User: The target is an SCP domain-containing protein from Cochliobolus heterostrophus.

Target sequence: MEMKTLTHKRQLELNAMDTVTASKGVMIHKLNPGTFGQVLAPGDTTNFEHVFVGGWLCEKPETPGLDGVCQRESDGWDYRGQTGHAEILMSKDFSEIGCAHSTGIWCCDLA

Starting nanobody (both chains numbered sequentially): EVQLVESGGGLVQAGGSLRLSCVASGIGSDMFLSAWYRQPPGNERDWVATIIVFFILYADSVKGRFTVSRDNAKNTLYLQMNSLEPEDTATYYCWDFRSEIWGQGTLVTVSS

Backbone model:
């Protein structure tokens, strides 16, 4: 799998923060101007990489390059047959990302 | 037990380059070196760059100047720092997200 670089953008971070604060502890999407993709998952501030990998990427554990990481990182996640978060993160249409956390929810906005 | 050891820091002139290394070792460890952070003197620890599986993320302040990479065979995380500025002066730490431990840090001082 080719390495994918995502550049942090403050506007996307601000959009993500607005989403998690407006949701008031419920995972509800809100696409502010400049955001073209959005992923949400529960998690605390100390486990972002576990949310990124286990909560989102491991929806599609067969993806080349994950190399068995999901054998452990999927523990505790219930995907309910969804793959949309992994698809958004892997989309070649996006090169920018901004993430925020509030009230037990991580959100990343992409463009 | 897991240990992370950063190296490669030092004194460098503005505009210069340094390459930092972080070596992970430990018996039976479940390792995933994932990130670099830095702590400027008298300030809080700031995120610099993350490499997770096949994704690379950079803080805005270092994009285009810093490059993170990882050698899984050597359990080593690298940070190539180019076009260094005095504002890059900090102690640089690596992070292993699975064991949730920090390295001891390596000091980078960029003189004007």

All structures and changes in binding here come from prediction, not from laboratory measurement.

What happens with F54->R and I56->L together, in the binder's CDR2?

Expert: The modelled interface deteriorates. F54 lies among the target's M1, M3, T63, G65, L66 and M90. Arginine keeps only M90 of these, hydrogen bonds to the backbone of target L89 and S91, and brings its positive charge near target K4. The binder moves, and position 56 loses its backbone hydrogen bonds to target K4 and L6. This variant cannot separate the two edits, and neither is kept.

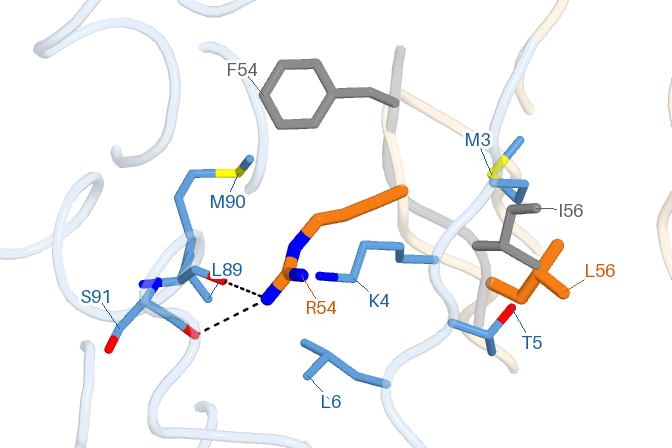
F54->R and I56->L near target M3, K4, L6 and M90, with old side chains gray, new ones orange and target residues blue. Dashes in these pictures mark polar contacts in a single prediction; the text counts only contacts that most of the models share.

User: What about F55->H, also in CDR2?

Expert: Predicted affinity is far lower. F55 nestles against the target's K4, L6, F52, L57, L89 and M90, a mostly hydrophobic group that probably suits the smaller, more polar histidine poorly. The variant cannot be placed reliably, so its contacts are unknown. The starting design stays.

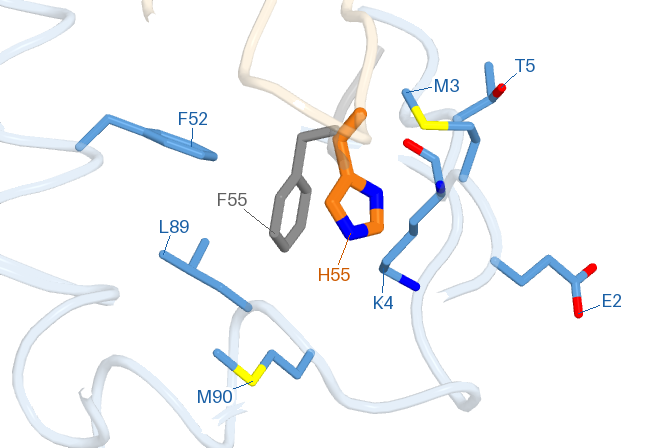
F55->H, laid onto the earlier design's pose, near target K4, F52, L89 and M90.

User: And L33->Y in CDR1?

Expert: The modelled interface improves. L33 makes no consistent contact, whereas tyrosine lies against the target's helical residues E49 and V53 and hydrogen bonds to its E73. The larger ring probably fills unused space. Elsewhere, binder D60 gains a salt bridge with target K9, while binder D30 loses one with target R72. This becomes the best design so far.

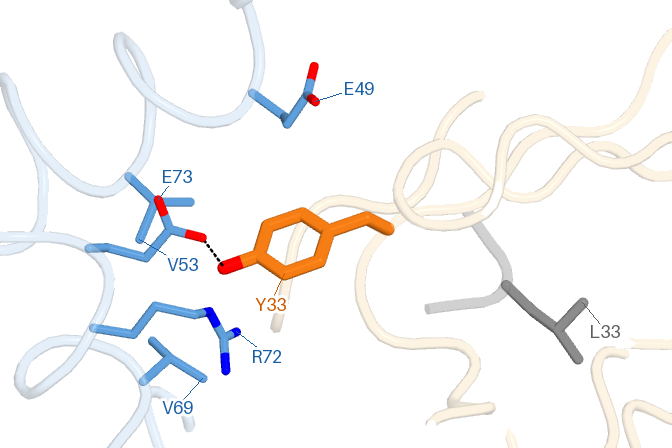
L33->Y, with the old binder laid onto the new pose, near target E49, V53 and E73.

User: With Y33 in place, what does I56->L do alone?

Expert: It is predicted to bind more tightly. Both residues touch target M3 and make backbone hydrogen bonds to K4 and L6, pairing with the target's strand. What changes is that binder I51 and F54 now reach M3 too, so leucine's different branching may let its neighbours settle around that methionine. L56 is carried forward.

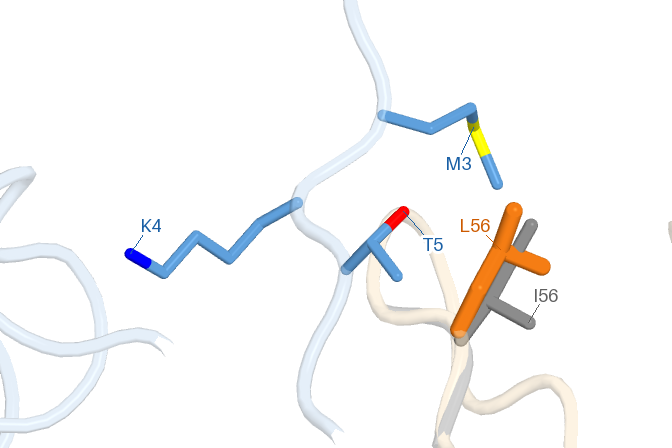
I56->L beside target M3, K4 and T5.

User: How does L56->D compare?

Expert: It is predicted to destabilize the complex greatly. Aspartate loses both the M3 contact and the backbone bonds to the target's strand. The binder repositions, and its D60 leaves target T7 and K9. A short, charged side chain is probably ill suited to covering methionine and sustaining the strand pairing. L56 stays.

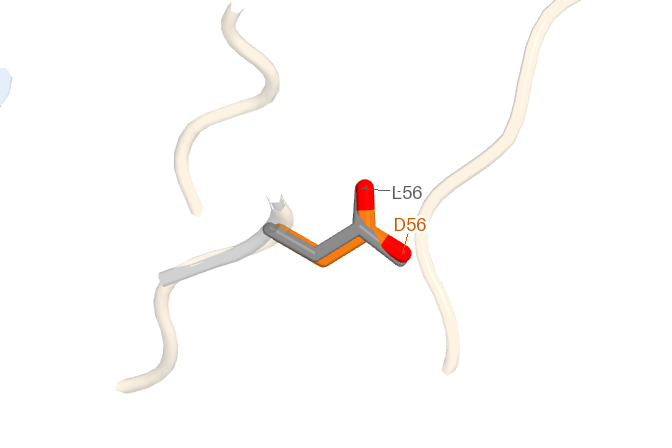
L56->D, with the old binder laid onto the new pose and no target residue close enough to draw.

User: What if F54->R is the only edit to the best design so far?

Expert: The variant is far inferior by the score. Arginine keeps the backbone bond to target K4, still touches G65 and M90, and adds hydrogen bonds to the backbone of E2 and P64. However, it gives up the ring's contacts with target M1, M3, K4, T63 and L66. The new polar bonds apparently cannot replace that packing, so F54 stays.

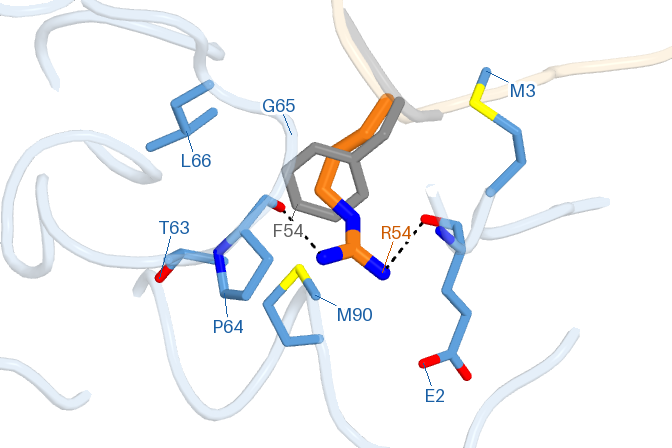
F54->R among target E2, M3, P64, G65 and M90.

User: How about F54->I with F55->W?

Expert: The modelled interface deteriorates sharply. The smaller I54 still touches target G65, L66 and M90 but no longer reaches M1, M3 or T63. The bulkier W55 keeps target K4, L6 and F52 and adds I97, but loses L57, L89 and M90. Both are hydrophobic, so shape seems to matter too, though the loss cannot be assigned to either edit. Both are dropped.

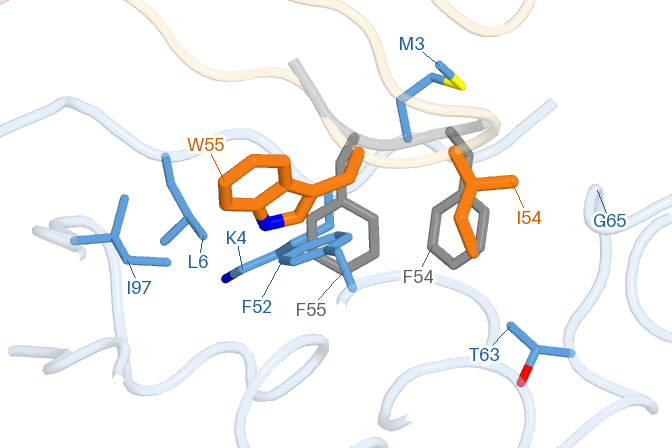
F54->I and F55->W near target M3, L6, F52, G65 and I97.

User: What does L56->Y do?

Expert: Predicted affinity is lower. Like leucine, tyrosine touches target M3 and keeps the backbone bonds to K4 and L6. But binder I51 and F54 lose the M3 contacts that arrived with leucine, which suggests that the ring disturbs the fit around the methionine. Leucine remains.

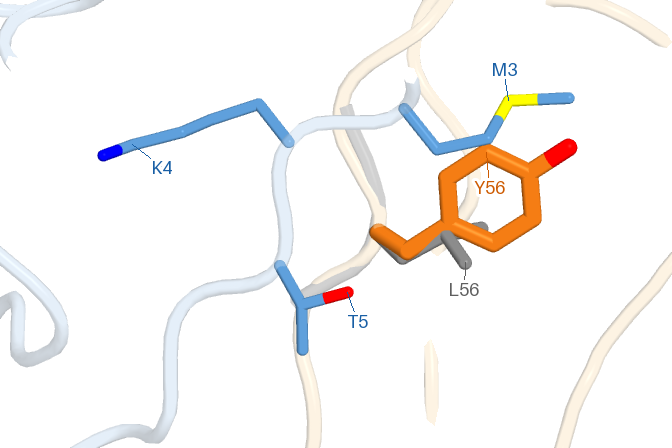
L56->Y beside target M3, K4 and T5.

User: And I52->N in CDR2?

Expert: This variant is predicted to bind much more weakly. I52 rests against F48 and F52, two aromatic residues on a target helix, and a polar amide is probably a poor partner for them. No dependable binding arrangement emerges, so that explanation rests on the old contacts alone. I52 stays.

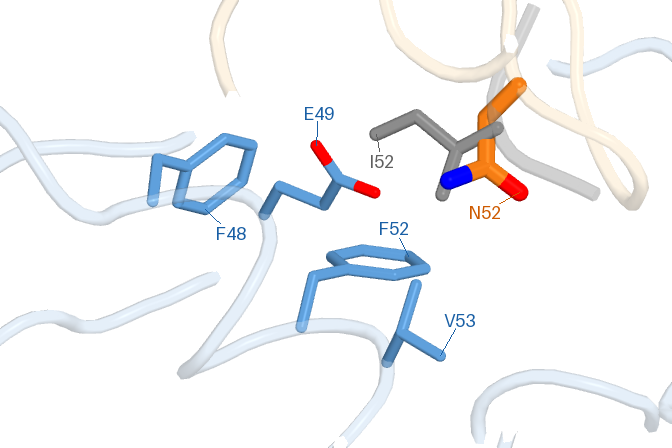
I52->N near target F48, E49, F52 and V53.

User: Moving to CDR3, what about F97->Y?

Expert: Predicted affinity is about the same. Either ring lies against target E49, and the added hydroxyl finds no hydrogen bond partner on the target. The edit is not kept.

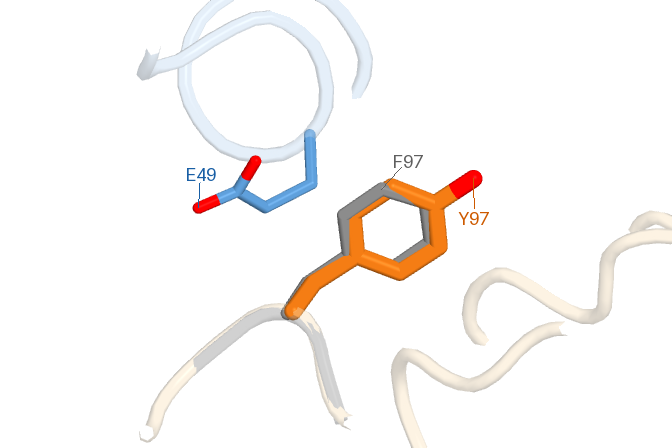
F97->Y beside target E49.

User: What comes of F32->W in CDR1?

Expert: The modelled interface is essentially unchanged. Phenylalanine only grazes target D67, and tryptophan does likewise, so the larger ring seems to find nothing more to cover. F32 stays.

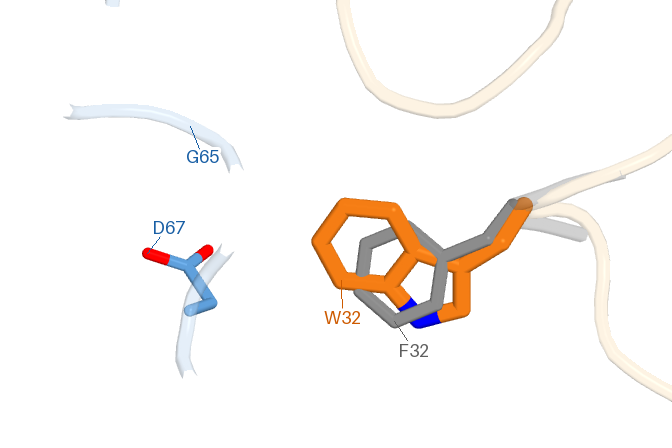
F32->W near target G65 and D67.

User: And F54->Y?

Expert: It is predicted to destabilize the complex. Tyrosine keeps most of phenylalanine's target contacts and the backbone bond to K4, but no longer packs against K4 or M90. Its hydroxyl gains no hydrogen bond to the target and may be awkward in this largely nonpolar spot. Phenylalanine is retained.

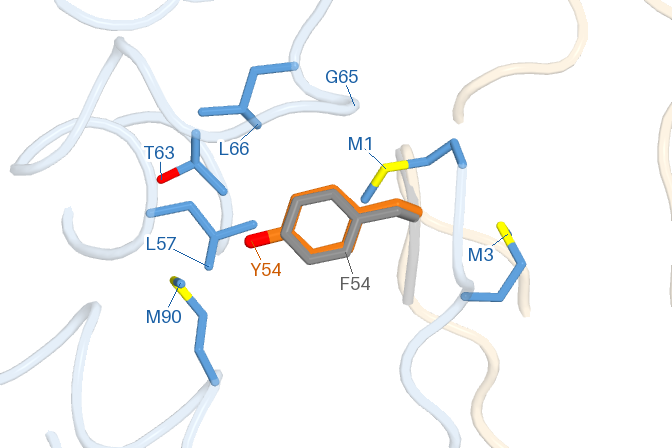
F54->Y among target M1, M3, T63, L66 and M90.

User: What happens with F32->Y in CDR1 plus L57->I in CDR2?

Expert: The variant is superior by the score. Position 32 stays peripheral, brushing target G65 instead of D67. Binder position 57 switches from target I97 to L6, on the paired strand, and binder V53 gains contact with target V69. Isoleucine's branched shape generally suits strands and might help, but neither edit is isolated, so the credit belongs to the pair. Both enter the best design so far.

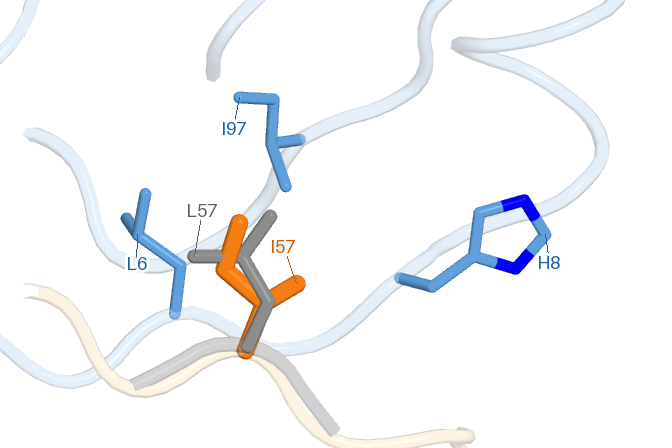
L57->I near target L6, H8 and I97.

User: From there, what does Y58->V do in CDR2?

Expert: Predicted affinity holds about level. The side chain touches target T7 instead of T5, while the backbone hydrogen bonds to L6 and H8 persist. Those bonds need no aromatic ring, which may explain the tolerance. Y58 stays.

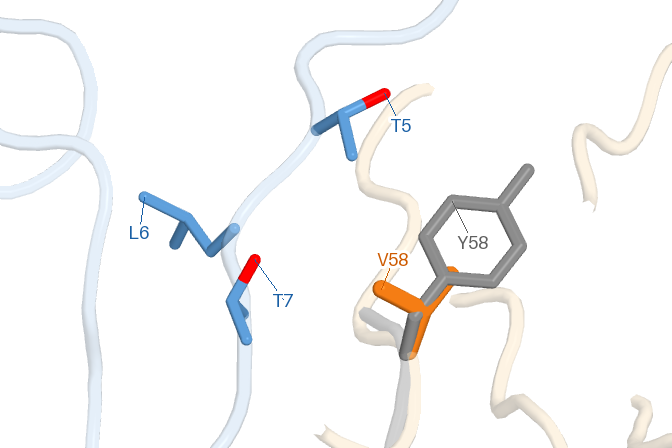
Y58->V beside target T5, L6 and T7.

User: What about Y33->F?

Expert: The two are comparable by the score. Phenylalanine cannot hydrogen bond to target E73, but it lies against that residue as well as target E49 and V53. This suggests that the earlier gain over leucine comes mainly from the ring rather than the hydroxyl. Y33 is retained.

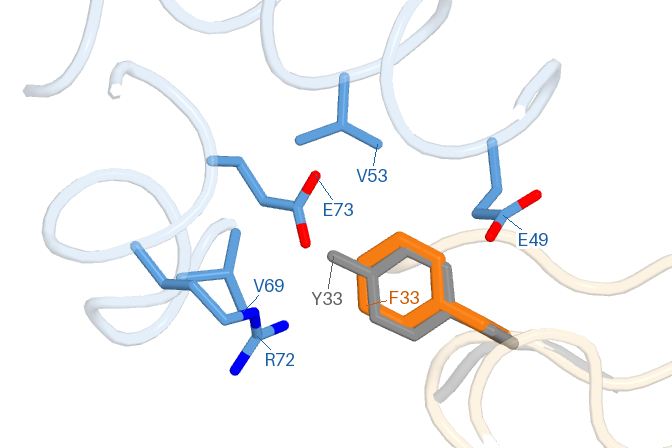
Y33->F near target E49, V53 and E73.

User: How does F55->H fare in the best design so far?

Expert: It is again predicted to bind far more weakly. This time its contacts can be read: histidine touches target K4, F52, L57 and L89 and hydrogen bonds to the L89 backbone, but loses L6 and M90. One polar bond apparently does not make up for a less well filled hydrophobic pocket. F55 stays.

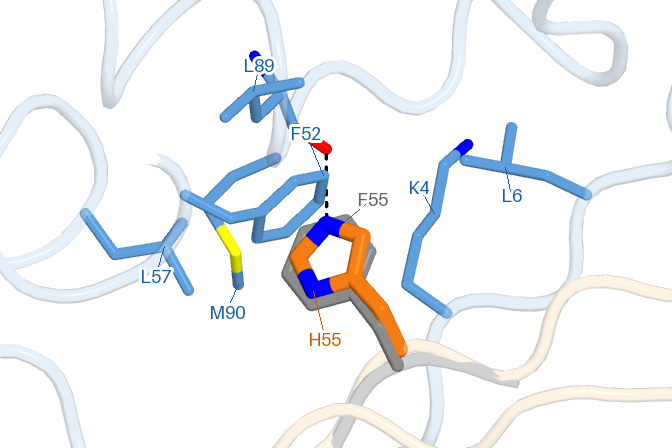
F55->H among target K4, L6, F52, L57, L89 and M90.

User: And F97->D?

Expert: Predicted affinity hardly changes. Aspartate replaces the ring's contact with target E49 by a negative charge close to that negative residue, and binder Y33 loses its hydrogen bond to target E73. Binder I52 trades target F48 for E49 and V53. These contacts do not explain why the like charges cost so little. The edit is not adopted.

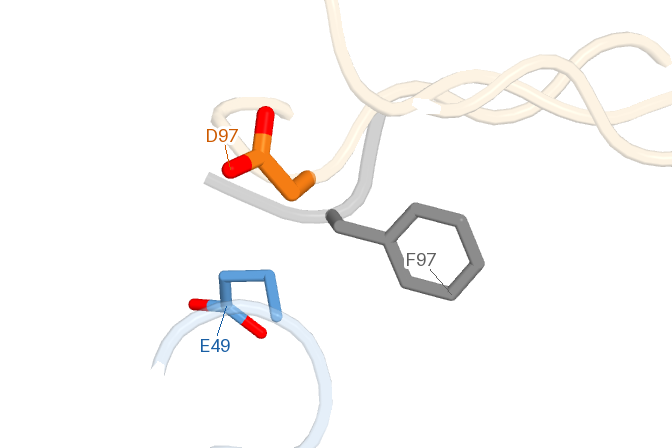
F97->D beside target E49.

User: What about A59->L in CDR2?

Expert: The modelled interface is much the same. Neither alanine nor leucine consistently touches the target, so the extra bulk probably has nothing to act on. A59 stays.

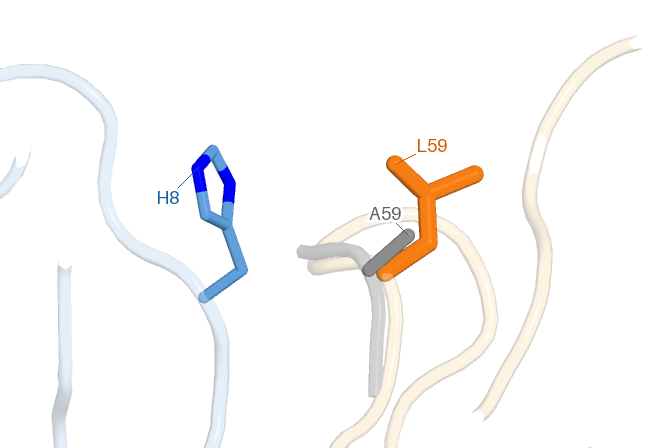
A59->L near target H8.

User: Which design is best overall?

Expert: The one carrying F32->Y, L33->Y, I56->L and L57->I. It is predicted to bind far more tightly than the starting design, and its interface is modelled with confidence.

Final sequence: EVQLVESGGGLVQAGGSLRLSCVASGIGSDMYYSAWYRQPPGNERDWVATIIVFFLIYADSVKGRFTVSRDNAKNTLYLQMNSLEPEDTATYYCWDFRSEIWGQGTLVTVSS

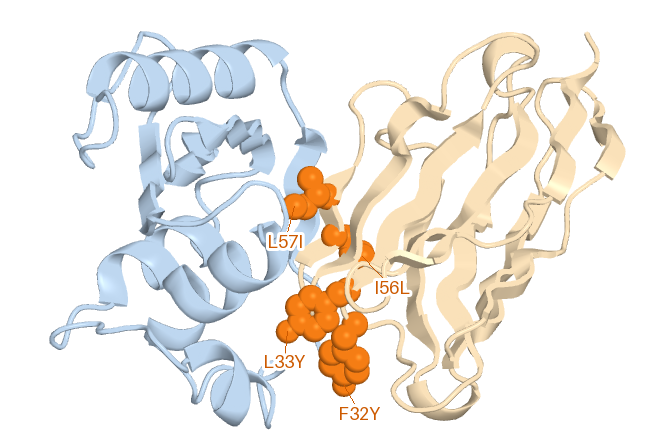
The whole final complex, with the target pale blue, the binder pale orange and side chains that differ from the start as orange spheres.

User: What does this target want from a binder?

Expert: The predictions favor a CDR2 that pairs with the target's N-terminal strand, through backbone hydrogen bonds from binder positions 54, 56 and 58 to target K4, L6 and H8, and that presents well-fitted hydrophobic side chains.

Phenylalanine is preferred at binder 54, among target M1, M3, L66 and M90, and at 55, in the pocket of target L6, F52, L57, L89 and M90. Isoleucine suits binder 52, against target F48 and F52. At 56, beside target M3, leucine is favored over isoleucine, tyrosine and aspartate. Position 33 benefits from an aromatic ring, tyrosine or phenylalanine, against target E49 and V53. Binder Y32 and I57 are supported only as a pair, while positions 58, 59 and 97 tolerate the edits tried.

The predictions argue against charged or polar replacements at 52, 54, 55 and 56, even ones that add hydrogen bonds, and against assuming that any hydrophobic side chains will do at 54 and 55.